Designing a nanobody against a DUF2247 family protein

The starting design is a 125-residue nanobody, modelled against a DUF2247 family protein from Pseudomonas citronellolis, or possibly one domain of it. All structures and outcomes here come from prediction rather than experiment.

Target: MVLDGGFCFSEAPWLGWGDIAYGLEHGFLSPVGVVEYAVEGLSAESPVEEYELACMTGDDASDVRECVGRLAASSAQDIEEAKKSWIFLIFLWVFNNKNKYRDPLGVLRSCMRILIIQSLLLL

Starting nanobody: QVQLVESGGGSVQAGGSLRLSCVASGDIDFIGAMGWFRQAPGKEREGVAALNRGSERTYYADSVKGRFTVSLDNAKNTVYLQMNSLKPEDTALYYCAAAEAFITEEYWREEYDYWGQGTQVTVSA

Co-folded model of the target and the binder:
């Protein structure tokens, strides 16, 4: 599964660029989804890098990754809080789209097994 | 529903190359990963290579690392398997598969929801 960037922006307004970088690295968002997220968040106060990101396309995947990396580097990252945010978004996405999945409960089990097991191994 | 159609199989001599294609159609927005599996006569089906659609990270079986490359064309909803330096032991029926969940280094060989019909690859000595 790959979540929409607009969905992530609307349902999780607390996300920082470190959280977005985490989701992009692990494949919860695509480069297109990151661009969508950036478009939704633009304001007059946005730094130039966010405007540059919002103008990119799916063909600019390596440029999107680099730009997100620079945006994320300027903020503290808490990996455990990032995991919680993505668990929330994944659950809500599958719940809202359950009729689109062949086995929505199976998808949730697979995602939680991977995210929860990885967390336990780090303890 | 998702449909997967493989193509590009055939016969080659050892040391040759082939490129397999798999076109996905249907509800593809809800697919998180695509991969290639193979089954030789009398053997169990095994994972060959896979790709996470979001991150585009790739995963390979040890037996094919450095020889095979999996790639994605998002515009065409097509995953490719470039097979170089082919060996007789690469002879198998090659399947395209897709998963609704995402995959990782530890969990890329399991829980695929959709399967193609397969394309035959035959490598002669």
């Amino acid at each position: 599964m790959v979540l929409d960037g607009g969905f992530c922006f609307s349902e999780a307004p607390w996300l920082g660029w470190g959280d977005i970088a985490y989701g992009l690295e692990h494949g919860f968002l695509s480069p297109v989804g990151v661009v969508e997220y950036a478009v939704e968040g633009l304001s007059a106060e946005s730094p130039v890098e966010e405007y540059e990101l919002a103008c990119m396309t799916g063909d600019d995947a390596s440029d999107v990754r680099e730009c997100v990396g620079r945006l994320a580097a300027s903020s503290a990252q808490d990996i455990e809080e990032a995991k919680k945010s993505w668990i929330f978004l994944i659950f809500l996405w599958v719940f809202n789209n359950k009729n689109k999945y062949r086995d929505p409960l199976g998808v949730l089990r697979s995602c939680m097994r991977i995210l929860i097991i990885q967390s336990l191994l780090l303890l | 529903q998702v449909q997967l159609v493989e193509s590009g199989g055939g016969s080659v001599q050892a040391g040759g190359s082939l490129r397999l294609s798999c076109v996905a159609s249907g509800d593809i927005d809800f697919i998180g990963a695509m991969g290639w599996f193979r089954q030789a006569p009398g053997k169990e089906r095994e994972g060959v290579a896979a790709l996470n659609r979001g991150s585009e990270r790739t995963y390979y079986a040890d037996s094919v690392k450095g020889r095979f490359t999996v790639s994605l064309d998002n515009a065409k909803n097509t995953v490719y398997l470039q097979m170089n330096s082919l060996k007789p032991e690469d002879t198998a029926l090659y399947y395209c598969a897709a998963a609704e969940a995402f995959i990782t280094e530890e969990y890329w060989r399991e829980e695929y929801d959709y399967w193609g019909q397969g394309t035959q690859v035959t490598v002669s000595a």

Residues are numbered sequentially along each chain, not by an antibody scheme. In the binder's CDR1, F30 rests against target W93, N97, K100 and Y101. In CDR2, S55 makes a backbone hydrogen bond to target R65.

CDR3 supplies the rest. Its E100 pairs backbone to backbone with target M1, hydrogen bonds to the backbone of target R102, and lies against target Y101, R102 and V107. Binder F102 meets target F28, C111 and I114, while binder T104, Y107 and E111 line the target helix bearing S110, R113 and I114. Binder D113 and Y114 flank target R102. This design is the first lead, and every change is made to the binder.

1. Problem: What does S55G do in CDR2? Solution: It is predicted to destabilize the complex. Serine's backbone hydrogen bond to target R65 disappears, and glycine only grazes target G27 and R65. Binder E56 gains a salt bridge to that arginine, but CDR3 loses some packing. Glycine may leave the loop too flexible.

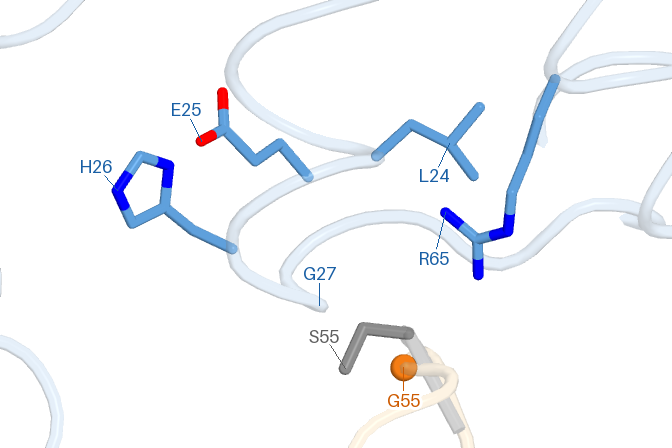
S55G near target E25, G27 and R65, with the old side chain gray, the new one orange and target residues blue. In every panel, a dashed line is a polar contact in that particular model; the text goes by what most predictions agree on, which may be fewer bonds.

2. Problem: How does G54S+R57W+T104S compare with the current lead? Solution: It is predicted to be neutral and is not kept. Binder S54 settles against target G27 and S30 and takes over the backbone hydrogen bond to target R65 from binder S55. W57, like the arginine, hardly reaches target E25, and S104 still touches target I114. Contacts seem mostly to be traded.

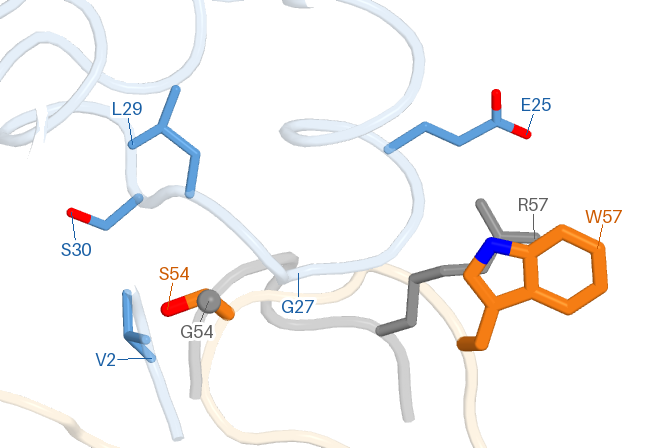
G54S and R57W with target V2, E25, G27 and S30.

3. Problem: What happens with G54H? Solution: The variant is a predicted loss. Where glycine only brushed the target, histidine lies against target V2 and S30 and makes a backbone hydrogen bond to target R65. Binder S55 switches to the backbone of target E25, and binder E56 pairs with target R65. These added contacts do not explain the loss.

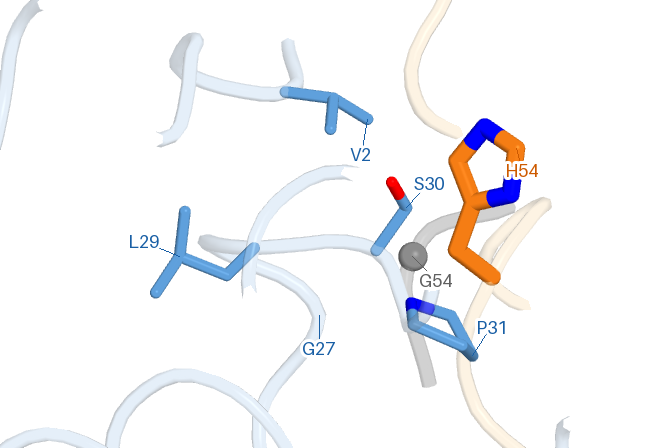
G54H among target V2, G27, S30 and P31.

4. Problem: Where does S55N+R57L+Y114R leave the design? Solution: It is predicted to be deleterious. Binder N55 keeps the bond to target R65 and adds hydrogen bonds to the backbone of target L24 and E25, while L57 stays peripheral. In CDR3, R114 puts a positive charge beside target R102, where tyrosine was uncharged. Repulsion is a plausible cause, though it is not isolated.

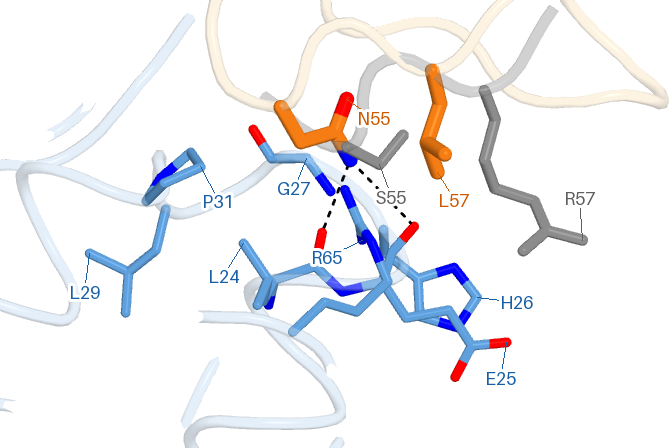
S55N and R57L beside target L24, E25 and R65.

5. Problem: What follows from F30H+F102K+D113R? Solution: A large predicted loss follows, with no reliable placement of the binder. Position 30 becomes more polar beside target W93 and Y101, lysine replaces a ring on the nonpolar patch around target I114, and arginine arrives near target R102. Any of these could contribute.

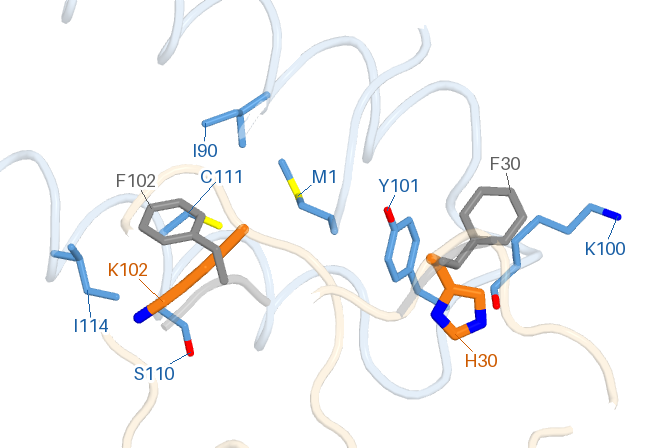
F102K and F30H, laid onto the earlier design's pose, with target K100, Y101, C111 and I114.

6. Problem: How does G54A+R57I+E100F fare? Solution: It is predicted to destabilize the complex severely, leaving the docking uncertain. Binder positions 54 and 57 had only glancing contacts, whereas E100 was hydrogen bonded to the backbone of target R102. Phenylalanine's side chain cannot do that, making it the likeliest cause, although this variant cannot separate the changes.

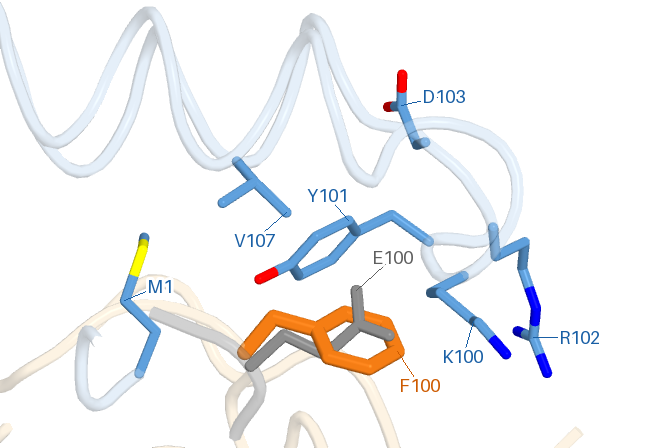
E100F with target M1, Y101, R102 and V107.

7. Problem: What is the effect of Y107M in CDR3? Solution: The prediction is neutral, so tyrosine stays. Methionine keeps the packing against target R113 and gives up target I114. A flexible nonpolar chain apparently covers the arginine's hydrocarbon stem about as well as a ring does.

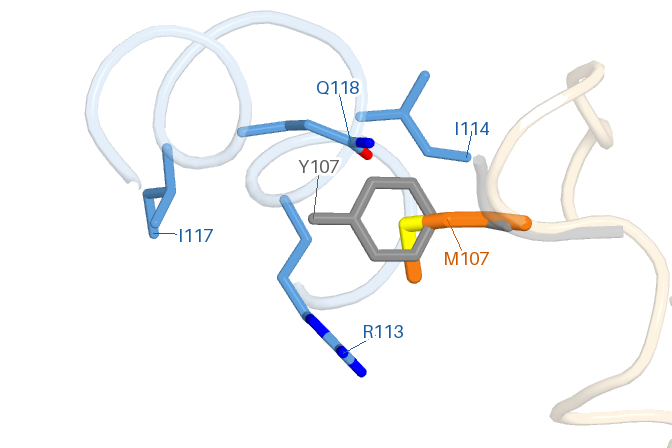
Y107M beside target R113 and I114.

8. Problem: What about G54A+E100F+E111G? Solution: The combination is predicted to be strongly deleterious, and no dependable binding mode emerges. Besides replacing binder E100, it removes the E111 side chain that hydrogen bonded to target S110 and formed a salt bridge with target R113. It shares G54A and E100F with variant 6, which suggests the trouble lies within that pair.

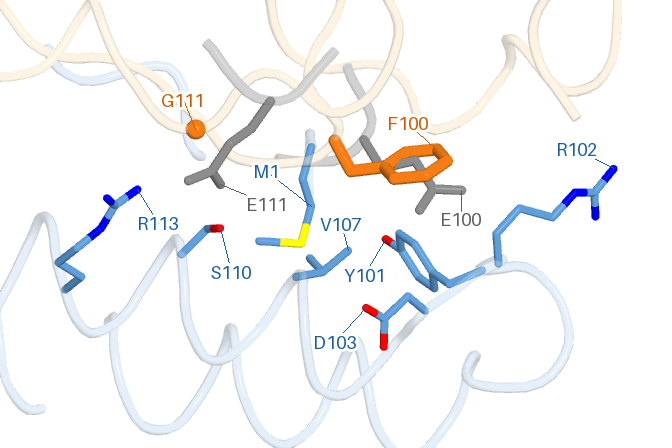
E100F and E111G with target M1, R102, S110 and R113.

9. Problem: What does F102P do to the complex? Solution: It is predicted to stabilize it, and the variant becomes the current lead. Proline keeps target F28 and C111, lets go of target I114, and adds target M1 and G27. Binder F30 gains a backbone pairing with target M1 while slipping off target W93. A compact, rigid ring may shape CDR3 to sit closer to the target's amino terminus.

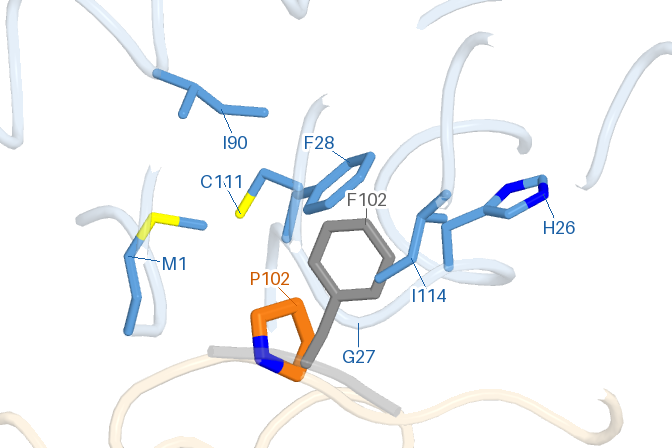
F102P among target M1, G27, F28, C111 and I114.

10. Problem: How does D113L play out? Solution: It is a predicted gain and joins F102P in the current lead. Leucine preserves aspartate's backbone hydrogen bond to target R102 and also packs against that residue. The aspartate made no salt bridge there, so covering the arginine's stem seems the better use of this position. Binder F30 regains target W93, and binder P102 reaches target I114.

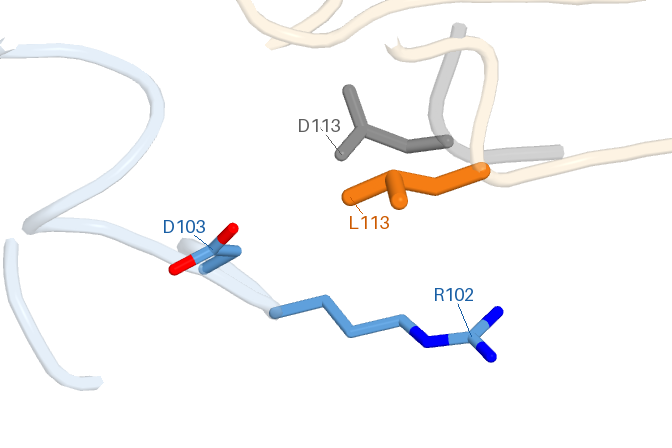
D113L next to target R102 and D103.

11. Problem: What comes of P102W? Solution: It is predicted to be deleterious. Tryptophan keeps proline's partners, target M1, F28, C111 and I114, and extends to target I90. However, binder F30 loses its backbone pairing with target M1, and binder E111 its hydrogen bond to target S110. The bulk may be pushing neighbouring contacts apart.

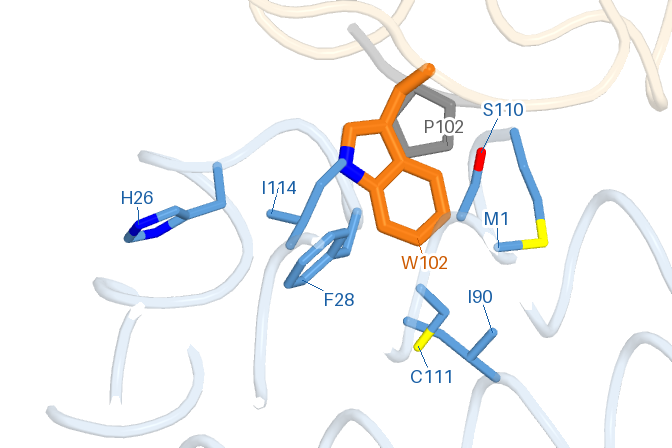
P102W among target M1, F28, I90, C111 and I114.

12. Problem: How does F30D+N52D+S55G measure up? Solution: This variant is predicted to destabilize the complex. Binder D30 retains target M1, K100 and Y101 but lacks the ring that reached target W93 and N97. In CDR2, position 52 loses its faint touch on target H26 and G27, and G55 loses the bond to target R65. S55G was already a predicted loss alone, so the cost of the other changes is unclear.

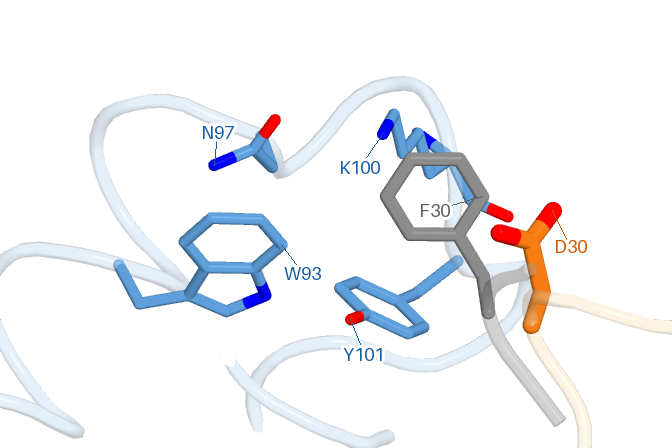
F30D with target W93, N97, K100 and Y101.

13. Problem: What results from F30W+T104D+E111G? Solution: The set is predicted to be beneficial, and all three changes enter the current lead. Binder W30 keeps phenylalanine's partners, perhaps covering them more fully, and D104 touches target I114 as threonine did. G111 gives up glutamate's bonds to target R109, S110 and R113. Elsewhere, binder R57 gains a salt bridge to target E25, and binder A101 meets target V107. No single change can take the credit.

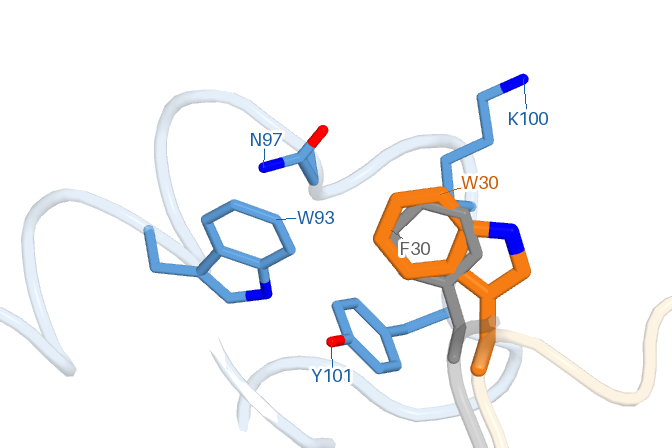
F30W against target W93, N97, K100 and Y101.

14. Problem: What does P102E bring? Solution: It brings a large predicted loss. Glutamate hydrogen bonds to the backbone of target M1 and touches target G27 and I114, but leaves target F28 and C111. The lead's links from binder W30 to target M1, binder N52 to target H26 and binder E56 to target R65 also break. A charge probably suits this nonpolar patch poorly.

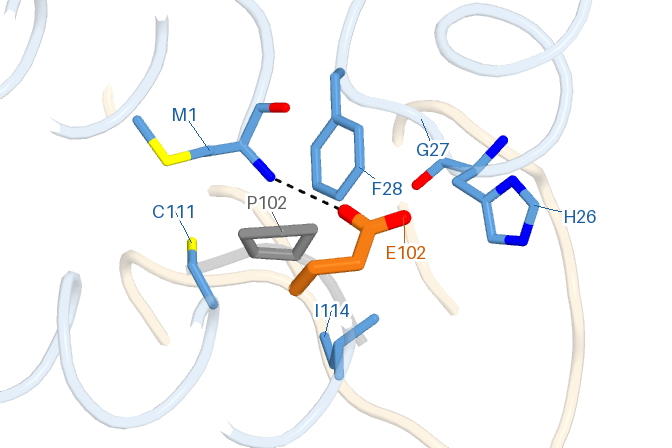
P102E among target M1, F28, C111 and I114.

15. Problem: How does the complex respond to W30I+E100D+L113I? Solution: It is predicted to be strongly destabilized. Binder I30 no longer reaches target W93 or N97. The shorter D100 keeps target M1 but misses the backbone of target R102 and D103, both of which glutamate bonded in the lead. Binder I113 still touches target R102 but loses its backbone hydrogen bond. Each change sheds a contact, so the cost may be shared.

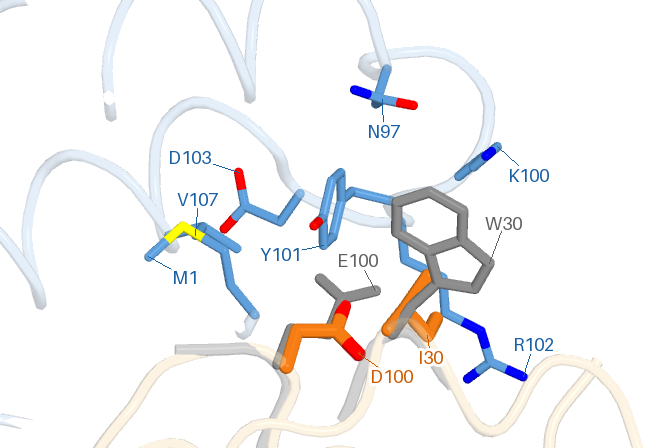
E100D and W30I with target M1, N97, Y101, R102 and D103.

16. Problem: What is the outcome of G32P+S55K+D104E? Solution: The predicted loss is large. Binder P32, in CDR1, only skims target M1 and V2, and E104 stays on target I114. K55 turns from target R65 to target E25, while binder N52 loses target H26, E56 loses target R65 and P102 loses target C111. Lysine near an arginine, or proline constraining CDR1, might be responsible.

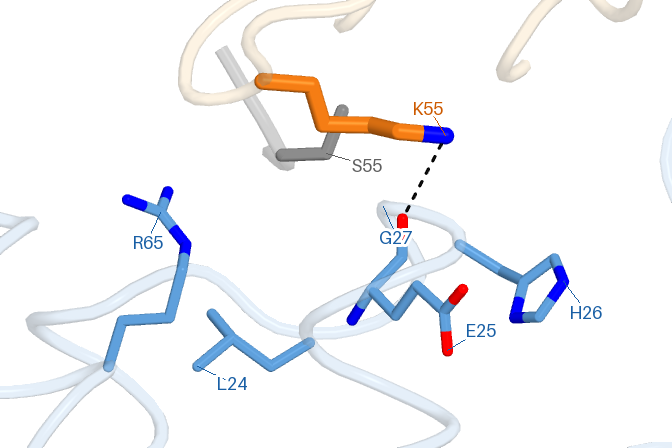
S55K near target E25, H26 and R65.

17. Problem: What difference does D104S make? Solution: It is predicted to be neutral, and aspartate stays. Serine touches target I114 just as aspartate does, suggesting that the charge contributed little to the gain in variant 13. The links from binder N52 to target H26 and binder E56 to target R65 vanish too, so they alone are unlikely to explain the losses in variants 14 and 16.

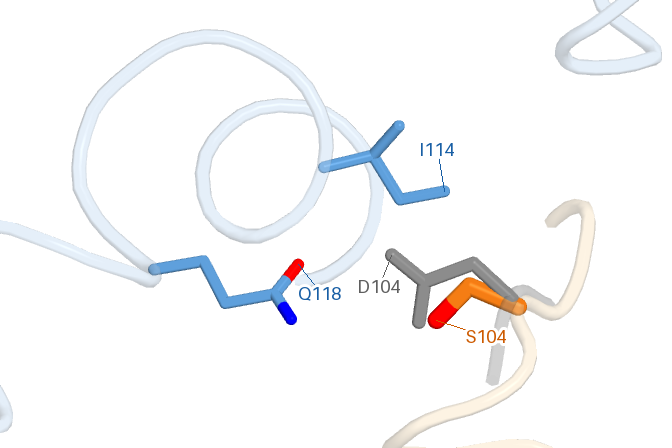
D104S beside target I114 and Q118.

18. Problem: What happens with E100Y? Solution: It is predicted to be strongly deleterious, and the binder cannot be placed with confidence. Glutamate's slim side chain accepted hydrogen bonds from the backbone of target R102 and D103, an arrangement a bulky ring is unlikely to reproduce. This single change supports the suspicion that E100F drove the losses in variants 6 and 8.

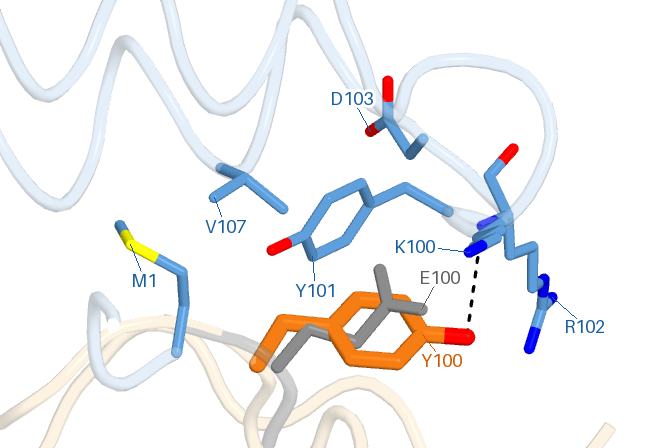
E100Y with target M1, Y101, R102 and D103.

The best design overall is variant 13, carrying F30W+F102P+T104D+E111G+D113L. It is predicted to be far better than the start, and its interface is modelled with confidence.

Final nanobody: QVQLVESGGGSVQAGGSLRLSCVASGDIDWIGAMGWFRQAPGKEREGVAALNRGSERTYYADSVKGRFTVSLDNAKNTVYLQMNSLKPEDTALYYCAAAEAPIDEEYWREGYLYWGQGTQVTVSA

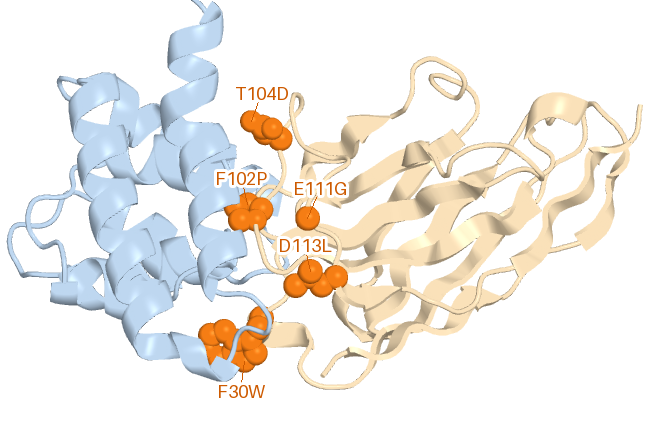
The final complex, with the target pale blue, the binder pale orange and side chains that differ from the start as orange spheres.

The predictions favor an interface carried by binder positions 30, 100, 102 and 113. Position 100 wants glutamate, long enough to reach the backbone of target R102 and D103. Position 102 does best with compact, nonpolar proline against target M1, F28, C111 and I114, and position 113 with leucine along target R102. At position 30, a large aromatic spanning target W93, N97, K100 and Y101 appears preferred, although it was only changed in combinations. In CDR2, every variant replacing S55, near target R65, is a predicted loss.

There is more latitude along the target helix. Binder position 104 accepts small polar residues, 107 accepts methionine, and the lead does without glutamate at 111, with binder E110 bridging to target R113.

The predictions argue against an aromatic at binder position 100, a charge or tryptophan at 102, histidine at 54 and, less certainly, positive charges facing target R102. Extra contacts alone do not make a predicted gain: the favored side chains fit their patch while preserving the backbone hydrogen bonds to target M1 and R102.